Mutations in an antibody Fv modelled against the phosphocarrier protein HPr

The target was the phosphocarrier protein HPr from Eubacteriales incertae sedis.

Target sequence: MAEMHTKIKNKTGLHARPASAFTEFCKGYPNEITLLNGEKEINPKSIISILAGGISKGTELKVVVEGEDAGKVCREIAGFLDGLEG

Starting Fv, with each chain numbered sequentially: VH: EVQLVESGGGLVQPGGSLRLSCVASGLTFRRRRMSWVRQAPGKGLEWVSAISRRGSRTYYSDSVKGRFTISRDSSMNTLYLQMDSLRVEDTAVYFCAREMSLETSFFSVKHATLGYWGQGTLVTVSS VL: QSVVTQPPSVSAAPGQKVTISCSGGSFGDDLYGVSWYQQLPGTAPKLLIYDNNKRPSGIPDRFSGSKSGTSATLDITGLQTGDEADYYCGTGDDSGTAYVFGGGTKLTVL

Folding the sequences together gives this model.
């Protein structure tokens, strides 16, 4: 299991196109991935879960990854979020 | 404080089946990876199986793969171990264990630290 | 897949210090911490040390842990007769899917 704190920097956060792109990116991993926004648990492989998650610019998230290569996967997910545009 | 209580152990013949349960309770509770760990009489600890936070991933030791099935309910307060095709070498005390949260930095790679343990339930496989 | 090795037994007199070793090929990786568990006779295991050297609440500081290279140690100072137990080290495997325990060390307090 690996955990990483990250902060959403892009203007729209995880809404609309960034949410769809991130969901497809996360679906490429076999791992179970969870985003924590305070007490809210978000499944990033579910577009409905992301959109309900209230993730906007400035939101601090914890990225939690289970399974094989969890550390590498966790860093790649946080890197994707850090690289979001729009 | 988290408390774990196992049940479902007993005497069964080789080839038989049992279902173990573990009920978790506590003052503050959040879903975590959970494991079954067994200990044969006079022997050391052996990890048996684990299930992820949401239950979408399950893991098994080679000794039980294909015979045992770990699951958890939708409330995430109860853990199960379905044991089929039981063998004499499966005789052990079975412990339920839960991962401890490790909140030490902005980035941490943690493997399971089994912070909470039940008292165990005895499974005896004998003719 | 890593084999984790512990001595089968150690002994010391009350008041003394004992060191229990634990070794494994994967211990050189700083991605995974080593944990230590105490099992008193007839009881469930209890976490003593996590993340190599950290104590959960309620564990006295006479229990300490360390990791260096491919080896980890549990040190117990001021030995008491109530410390007589089996001690296990544990860590995850490289895949992050399985757990590995050492074979256990029986501590006798003479």
């Amino acid at each position: 299991m690996a955990e990483m704190h990250t902060k959403i920097k892009n203007k729209t956060g995880l809404h609309a196109r960034p949410a769809s792109a991130f969901t497809e990116f996360c679906k490429g991993y076999p791992n179970e991935i969870t985003l924590l926004n305070g007490e809210k648990e978000i499944n990033p492989k579910s577009i409905i879960s992301i959109l309900a998650g209230g993730i906007s610019k400035g939101t601090e998230l914890k990225v939690v990854v289970e399974g094989e290569d969890a550390g590498k996967v966790c860093r790649e997910i946080a890197g994707f979020l850090d690289g979001l545009e729009g | 404080e988290v408390q774990l209580v196992e049940s479902g152990g007993g005497l069964v013949q080789p080839g038989g089946s049992l279902r173990l349960s573990c009920v978790a309770s506590g003052l503050t509770f959040r879903r975590r990876r959970m494991s079954w760990v067994r200990q044969a009489p006079g022997k050391g600890l052996e990890w048996v199986s684990a299930i992820s936070r949401r239950g979408s991933r399950t893991y098994y030791s080679d000794s039980v793969k294909g015979r045992f099935t770990i699951s958890r309910d939708s409330s995430m307060n109860t853990l199960y171990l379905q044991m089929d095709s039981l063998r004499v070498e499966d005789t052990a005390v079975y412990f339920c264990a839960r991962e401890m949260s490790l909140e030490t930095s902005f980035f941490s790679v943690k493997h399971a630290t089994l912070g909470y343990w039940g008292q165990g339930t005895l499974v005896t496989v004998s003719s | 897949q890593s084999v984790v090795t512990q001595p089968p037994s150690v002994s010391a007199a009350p008041g003394q210090k004992v060191t229990i070793s634990c070794s494994g090929g994967s211990f050189g990786d700083d991605l995974y911490g080593v944990s230590w568990y105490q099992q008193l006779p007839g009881t469930a295991p209890k976490l003593l040390i996590y993340d190599n050297n950290k104590r959960p609440s309620g564990i006295p500081d006479r229990f300490s842990g360390s990791k260096s290279g491919t080896s980890a140690t549990l040190d117990i100072t001021g030995l008491q007769t109530g410390d007589e137990a089996d001690y296990y080290c544990g860590t995850g495997d490289d895949s992050g899917t399985a757990y590995v325990f050492g074979g256990g060390t029986k501590l006798t307090v003479l």

All structures and changes in binding described here were computed predictions, and none was measured.

Trial 1 made the heavy-chain mutation R57L in CDR-H2, and computed binding went up. The arginine had hydrogen bonded to the backbone of target P30, but it also lay close to the like charge of target K45. Leucine instead packed against target E32 and E66, while heavy-chain R53 gained a backbone hydrogen bond to E66. Relief of repulsion and the added packing probably outweighed the losses, which included the salt bridge from heavy-chain R32 to target E3 and the packing of heavy-chain V109 on target G71. This variant became the parent.

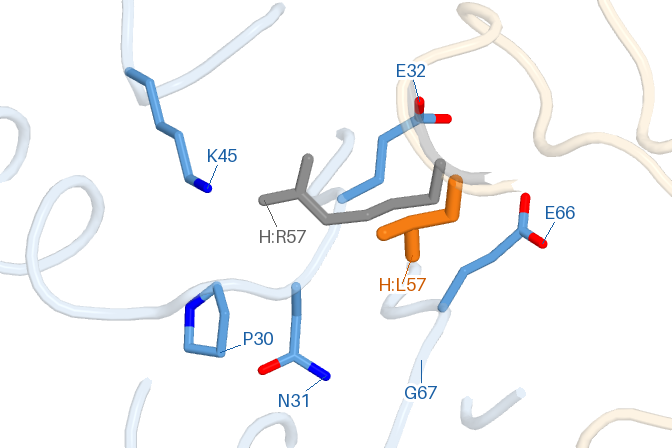
Heavy-chain R57L near target P30, E32, K45 and E66, with the old side chain in gray, the new one in orange and target residues in blue. The close-ups each come from a single predicted structure, whose polar contacts are dashed; the discussion ignores those that don't recur across predictions.

In trial 2, heavy-chain R54N and S108H together lowered computed binding. R54, in CDR-H2, had packed against target E32 and N43 and hydrogen bonded to T34 and the backbone of I33. The shorter asparagine kept only the packing and backbone hydrogen bond with E32. In CDR-H3, S108 had shared a backbone-to-backbone hydrogen bond with target E3, a residue that histidine only grazed. Either loss could have caused the decline, and the parent was retained.

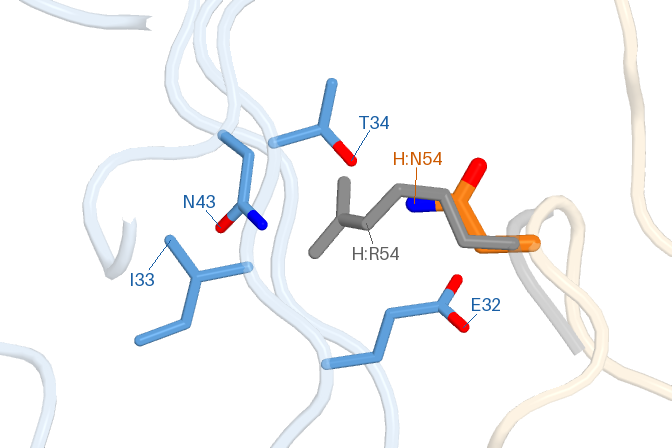
Heavy-chain R54N with target E32, I33, T34 and N43.

Computed binding also went down in trial 3, which combined heavy-chain R31K and R54Y. R31, in CDR-H1, had packed on target E41 and formed a salt bridge with it. Lysine preserved the charge but made little contact, suggesting that the reach and broad guanidinium group of arginine mattered. Y54 held on to target E32 and added a hydrogen bond to E41, but gave up I33, T34 and N43. Neither mutation was kept.

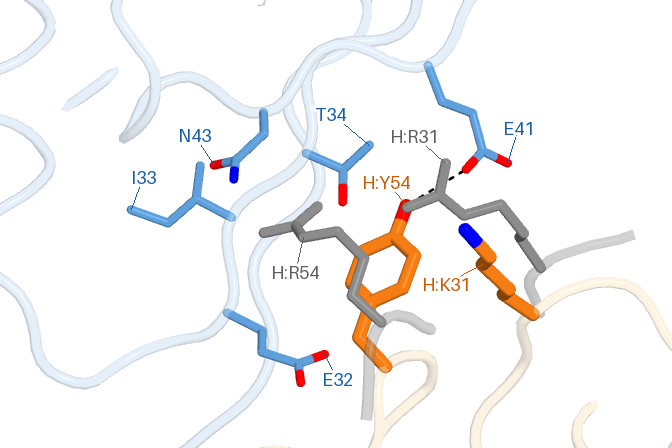
Heavy-chain R31K and R54Y with target E32, I33, T34, E41 and N43.

Trial 4 paired heavy-chain R33N with R54Q, and computed binding fell sharply. In the parent, R33 of CDR-H1 packed on target E66 and formed a salt bridge with it. The variant could not be placed reliably on the target, so its contacts were unknown. Removing two positive charges that faced an acidic surface was a plausible cause, and the pair was discarded.

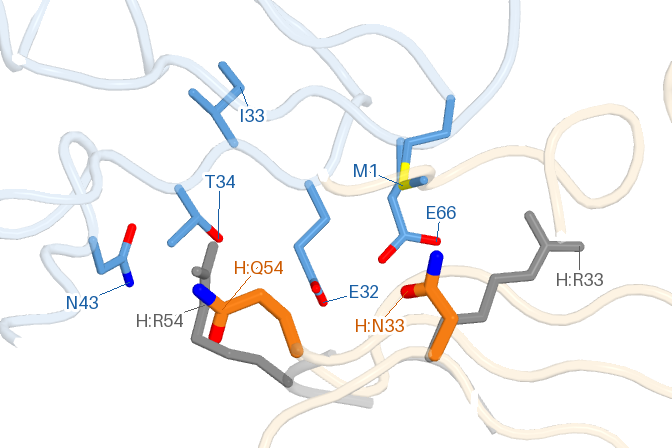
Heavy-chain R33N and R54Q, laid onto the parent's pose, with target E32, T34, N43 and E66.

With heavy-chain R54H and F107Y, in trial 5, computed binding went down. H54 kept contact with target E32 and T34 but not with I33 or N43. F107, in CDR-H3, had packed against target M4 and the helix residues G71, C74 and R75. Tyrosine lay elsewhere, pairing its backbone with target H5, packing on T6 and D82, and hydrogen bonding to D82. Its hydroxyl may have suited the original site poorly. Heavy-chain F106 gained packing on target T6 and K7, and heavy-chain R32 recovered its salt bridge with target E3, but heavy-chain R33 lost its salt bridge with target E66. The parent was unchanged.

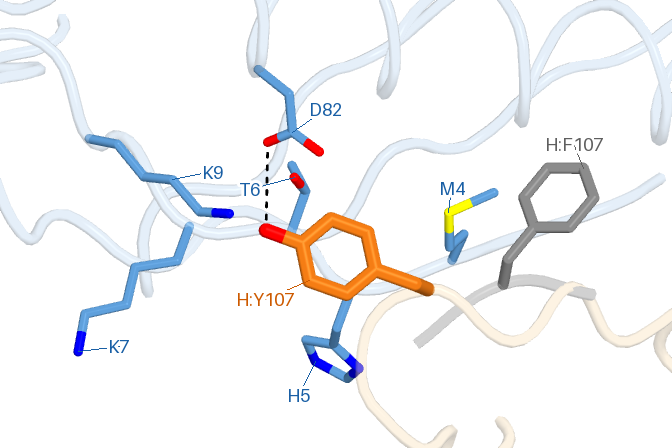
Heavy-chain F107Y, with the parent laid onto the new pose, near target M4, H5, T6 and D82.

Trial 6 introduced heavy-chain R33G and R54E, which produced a large drop in computed binding. No dependable pose was obtained. Glycine removed the side chain that had paired with target E66, and glutamate would have put a negative charge beside target E32 if the original pose had held. Both effects were likely unfavorable, though they could not be separated, and the variant was set aside.

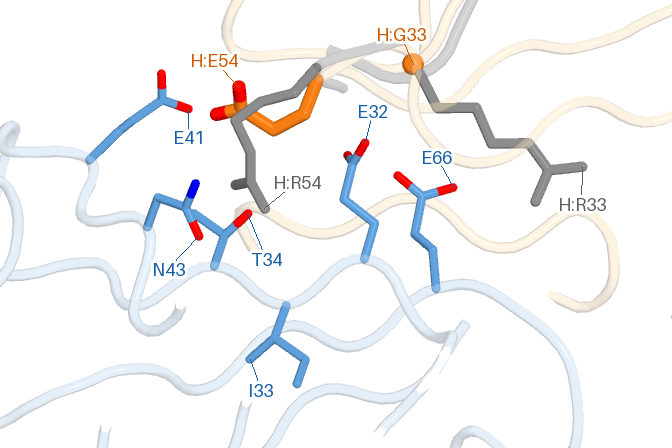
Heavy-chain R33G and R54E, laid onto the parent's pose, with target E32, T34, E41 and E66.

Heavy-chain A112S, in trial 7, left computed binding essentially unchanged. This CDR-H3 alanine had no consistent contact with the target, and serine only brushed target M1. A small change at the margin of the interface apparently mattered little, and it was not carried forward.

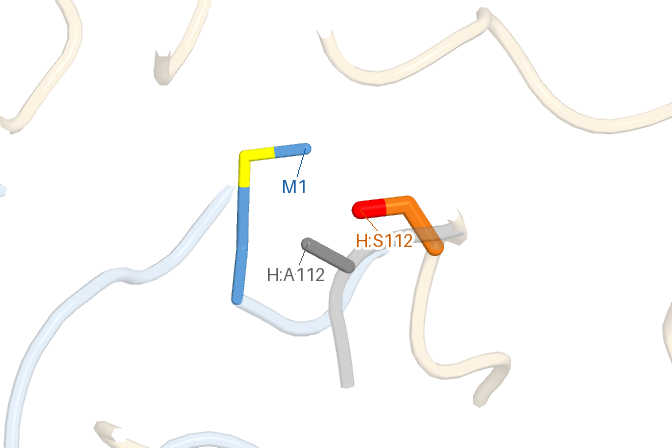
Heavy-chain A112S, with the parent laid onto the new pose, beside target M1.

Trial 8 combined heavy-chain R54S and S101D, and computed binding declined. S54 hydrogen bonded to target E32 but no longer reached I33, T34 or N43. Position 101, in CDR-H3, remained peripheral, with serine grazing target K62 and aspartate grazing target E3. Heavy-chain R32 gained contacts with target M1 and E3, and heavy-chain R53 with target T34. However, CDR-H2 appeared to loosen overall: R53 lost its backbone hydrogen bond to target E66, and heavy-chain S56 and L57 each lost a contact with target E32. The parent was kept.

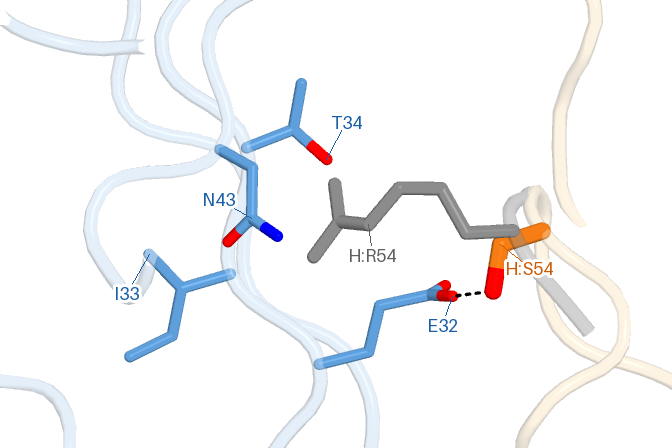
Heavy-chain R54S with target E32, I33, T34 and N43.

In trial 9, heavy-chain R53P and Y59Q, both in CDR-H2, sent computed binding steeply down. R53 had made backbone hydrogen bonds with target E32 and E66, packed on T34 and E41, and formed a salt bridge with E41. Y59 had hydrogen bonded to the backbone of target G67. The variant's placement was too uncertain to yield contacts. Proline lacks both the charge and the backbone NH of arginine and could have distorted the loop, although Y59Q may also have contributed. Both were dropped.

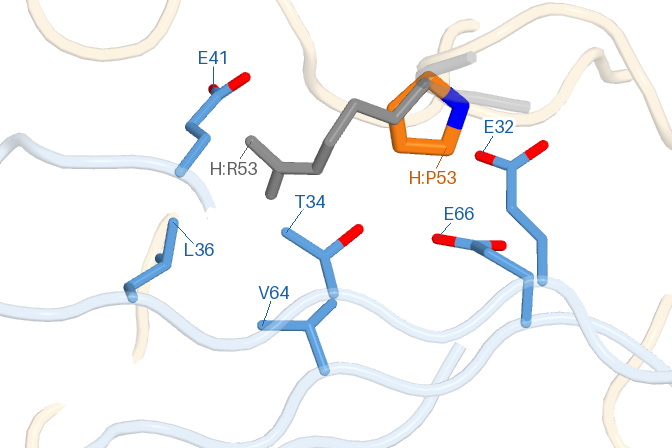
Heavy-chain R53P with target E32, T34, E41 and E66.

Trial 10 tested heavy-chain R33N with V109Q, and computed binding was again far lower, with no reliable pose. V109, in CDR-H3, had only lightly touched target M1, A2 and G71, whereas R33 had supplied the salt bridge to target E66. All three variants that replaced R33 fared this way, which pointed to that arginine, although it was never mutated alone. The parent stood.

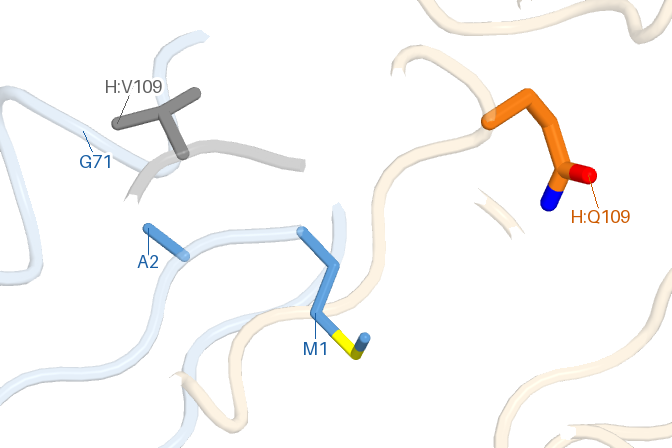
Heavy-chain V109Q, laid onto the parent's pose, with target M1, A2 and G71.

Heavy-chain R54N and S56K reduced computed binding in trial 11. As before, N54 contacted only target E32. S56, also in CDR-H2, had hydrogen bonded to E32 through both backbone and side chain, while lysine scarcely met it despite the complementary charge. A short hydroxyl side chain seemed to fit this spot better. Heavy-chain R33 and R53 lost their salt bridge and hydrogen bond, respectively, to target E66, and the like-charged heavy-chain E99 came close to it. New packing of heavy-chain F106 on target T6 and heavy-chain V109 on target M4 evidently did not compensate, and the mutations were not adopted.

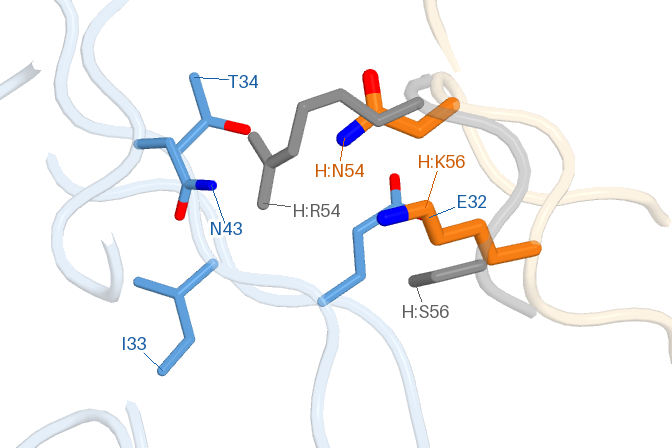
Heavy-chain R54N and S56K with target E32, I33, T34 and N43.

Trial 12 combined heavy-chain K110Y with light-chain G96D, and computed binding rose. K110, in CDR-H3, had made only a backbone-to-backbone hydrogen bond with target M1. Tyrosine preserved that bond and also packed on M1, A2 and E3, at the start of the target's first strand. Light-chain position 96, in CDR-L3, only brushed M1 before and after. The aromatic packing was therefore the likelier source of the gain, though it was not tested separately. Heavy-chain R33 lost its packing on target E66, and heavy-chain Y59 its hydrogen bond to target G67. Both mutations entered the parent.

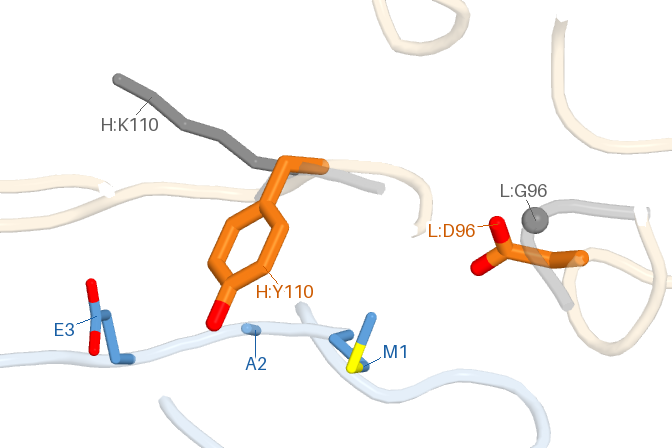
Heavy-chain K110Y and light-chain G96D with target M1, A2 and E3.

In trial 13, heavy-chain R30H and M100G raised computed binding. R30, in CDR-H1, had formed a salt bridge with target E39 in the starting design but had no stable contact in the current parent. Histidine packed on target L36 and E39 and hydrogen bonded to the backbone of G38, so a compact ring seemed to suit this loop better than a long, flexible chain. Position 100, in CDR-H3, had no consistent target contact as either residue, leaving any effect of glycine unexplained. The double mutant became the parent.

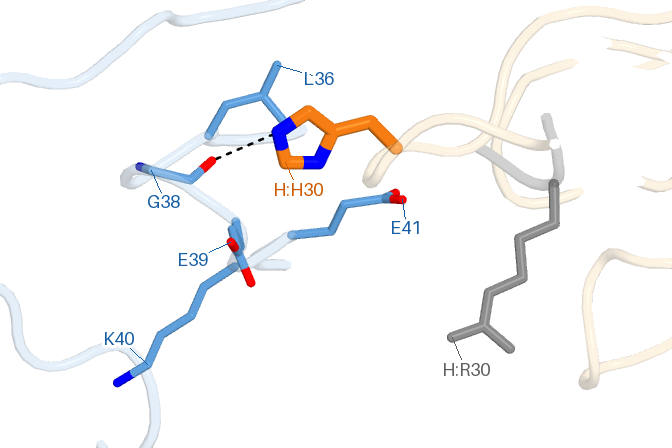
Heavy-chain R30H, with the parent laid onto the new pose, near target L36, G38 and E39.

Trial 14 made the heavy-chain mutations T104W and Y110N, and computed binding went down by a wide margin. T104, in CDR-H3, had hydrogen bonded to target E3, whereas tryptophan packed on target K62. Y110 in this parent also hydrogen bonded to E3, besides its packing and backbone pairing, but asparagine kept only a glancing contact with target M1. Heavy-chain H111 picked up packing on M1 as heavy-chain R33 lost it. The contacts of heavy-chain R54 with target N43 and heavy-chain F107 with target C74 also weakened. A looser hold on the target's first strand probably accounted for the fall, and the parent was retained.

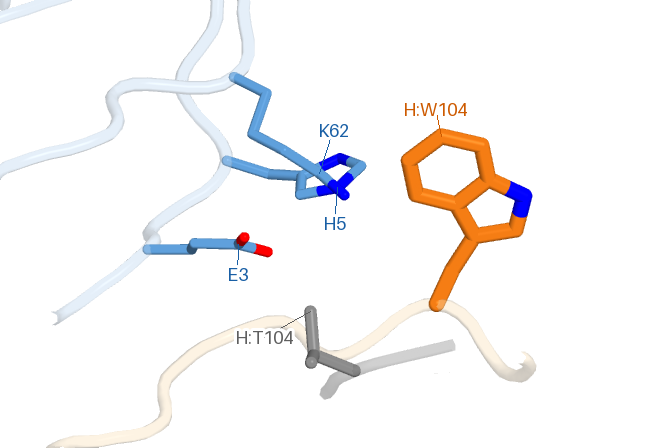
Heavy-chain T104W with target E3, H5 and K62.

Heavy-chain S105F and Y110P, in trial 15, caused a large decrease in computed binding. At position 105 of CDR-H3, phenylalanine packed on target H5, which serine had only grazed. Proline, however, lost the backbone pairing, packing and hydrogen bond of Y110 and hardly touched target M1. Hydrogen bonds from heavy-chain R31 to target E41 and heavy-chain R54 to target N43 also disappeared, as did the packing of heavy-chain R33 on M1. Together with trial 14, this suggested that losing Y110 was the main cost. Neither mutation was kept.

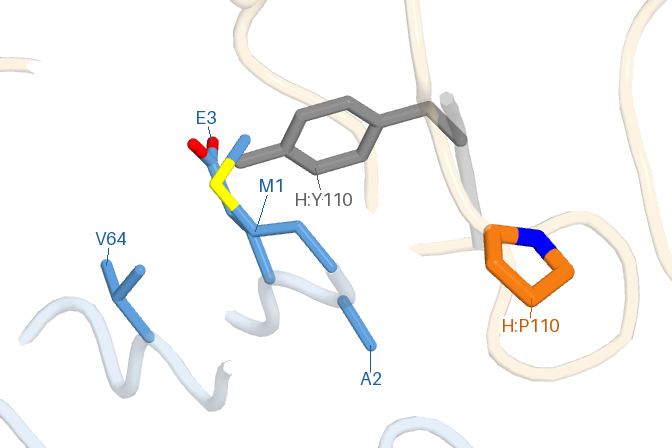
Heavy-chain Y110P with target M1, A2, E3 and V64.

The best design overall was that of trial 13, carrying heavy-chain R30H, R57L, M100G and K110Y and light-chain G96D. Its computed binding was far above that of the starting Fv, and its interface was predicted with confidence.

Final sequence: VH: EVQLVESGGGLVQPGGSLRLSCVASGLTFHRRRMSWVRQAPGKGLEWVSAISRRGSLTYYSDSVKGRFTISRDSSMNTLYLQMDSLRVEDTAVYFCAREGSLETSFFSVYHATLGYWGQGTLVTVSS VL: QSVVTQPPSVSAAPGQKVTISCSGGSFGDDLYGVSWYQQLPGTAPKLLIYDNNKRPSGIPDRFSGSKSGTSATLDITGLQTGDEADYYCGTGDDSDTAYVFGGGTKLTVL

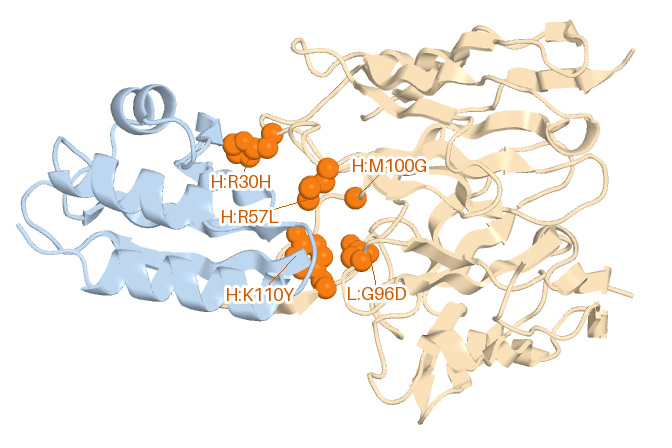
The final complex, with the target in pale blue, the Fv in pale orange and side chains that differ from the start as orange spheres.

Overall, the predictions favored a binder that met the target's acidic strand residues with well-placed heavy-chain arginines: R31 and R53 at target E41, R33 at target E66, and R54 across target E32, I33, T34 and N43. Every variant replacing one of these had lower computed binding, although each carried two mutations. Around them, the favored heavy-chain side chains were small hydroxyls at S52 and S56 for target E32, a nonpolar L57 against target E32 and E66, and a compact H30 at target L36, G38 and E39.

The predictions also favored a CDR-H3 lying along the target's first strand, with the backbones of heavy-chain F106, S108 and Y110 paired with target H5, E3 and M1, respectively. Heavy-chain T104 supplied a hydrogen bond to E3, F107 an aromatic ring between target M4 and the helix, and Y110 a ring over target M1 to E3. The light chain made little contact beyond S95 on target E68. The features to avoid, as far as these mostly paired mutations showed, were positive charge near target K45, shorter or acidic replacements for the contacting arginines, bulky residues at heavy-chain 56 or 108, loss of the ring at heavy-chain 110, and proline where the backbone hydrogen bonded to the target.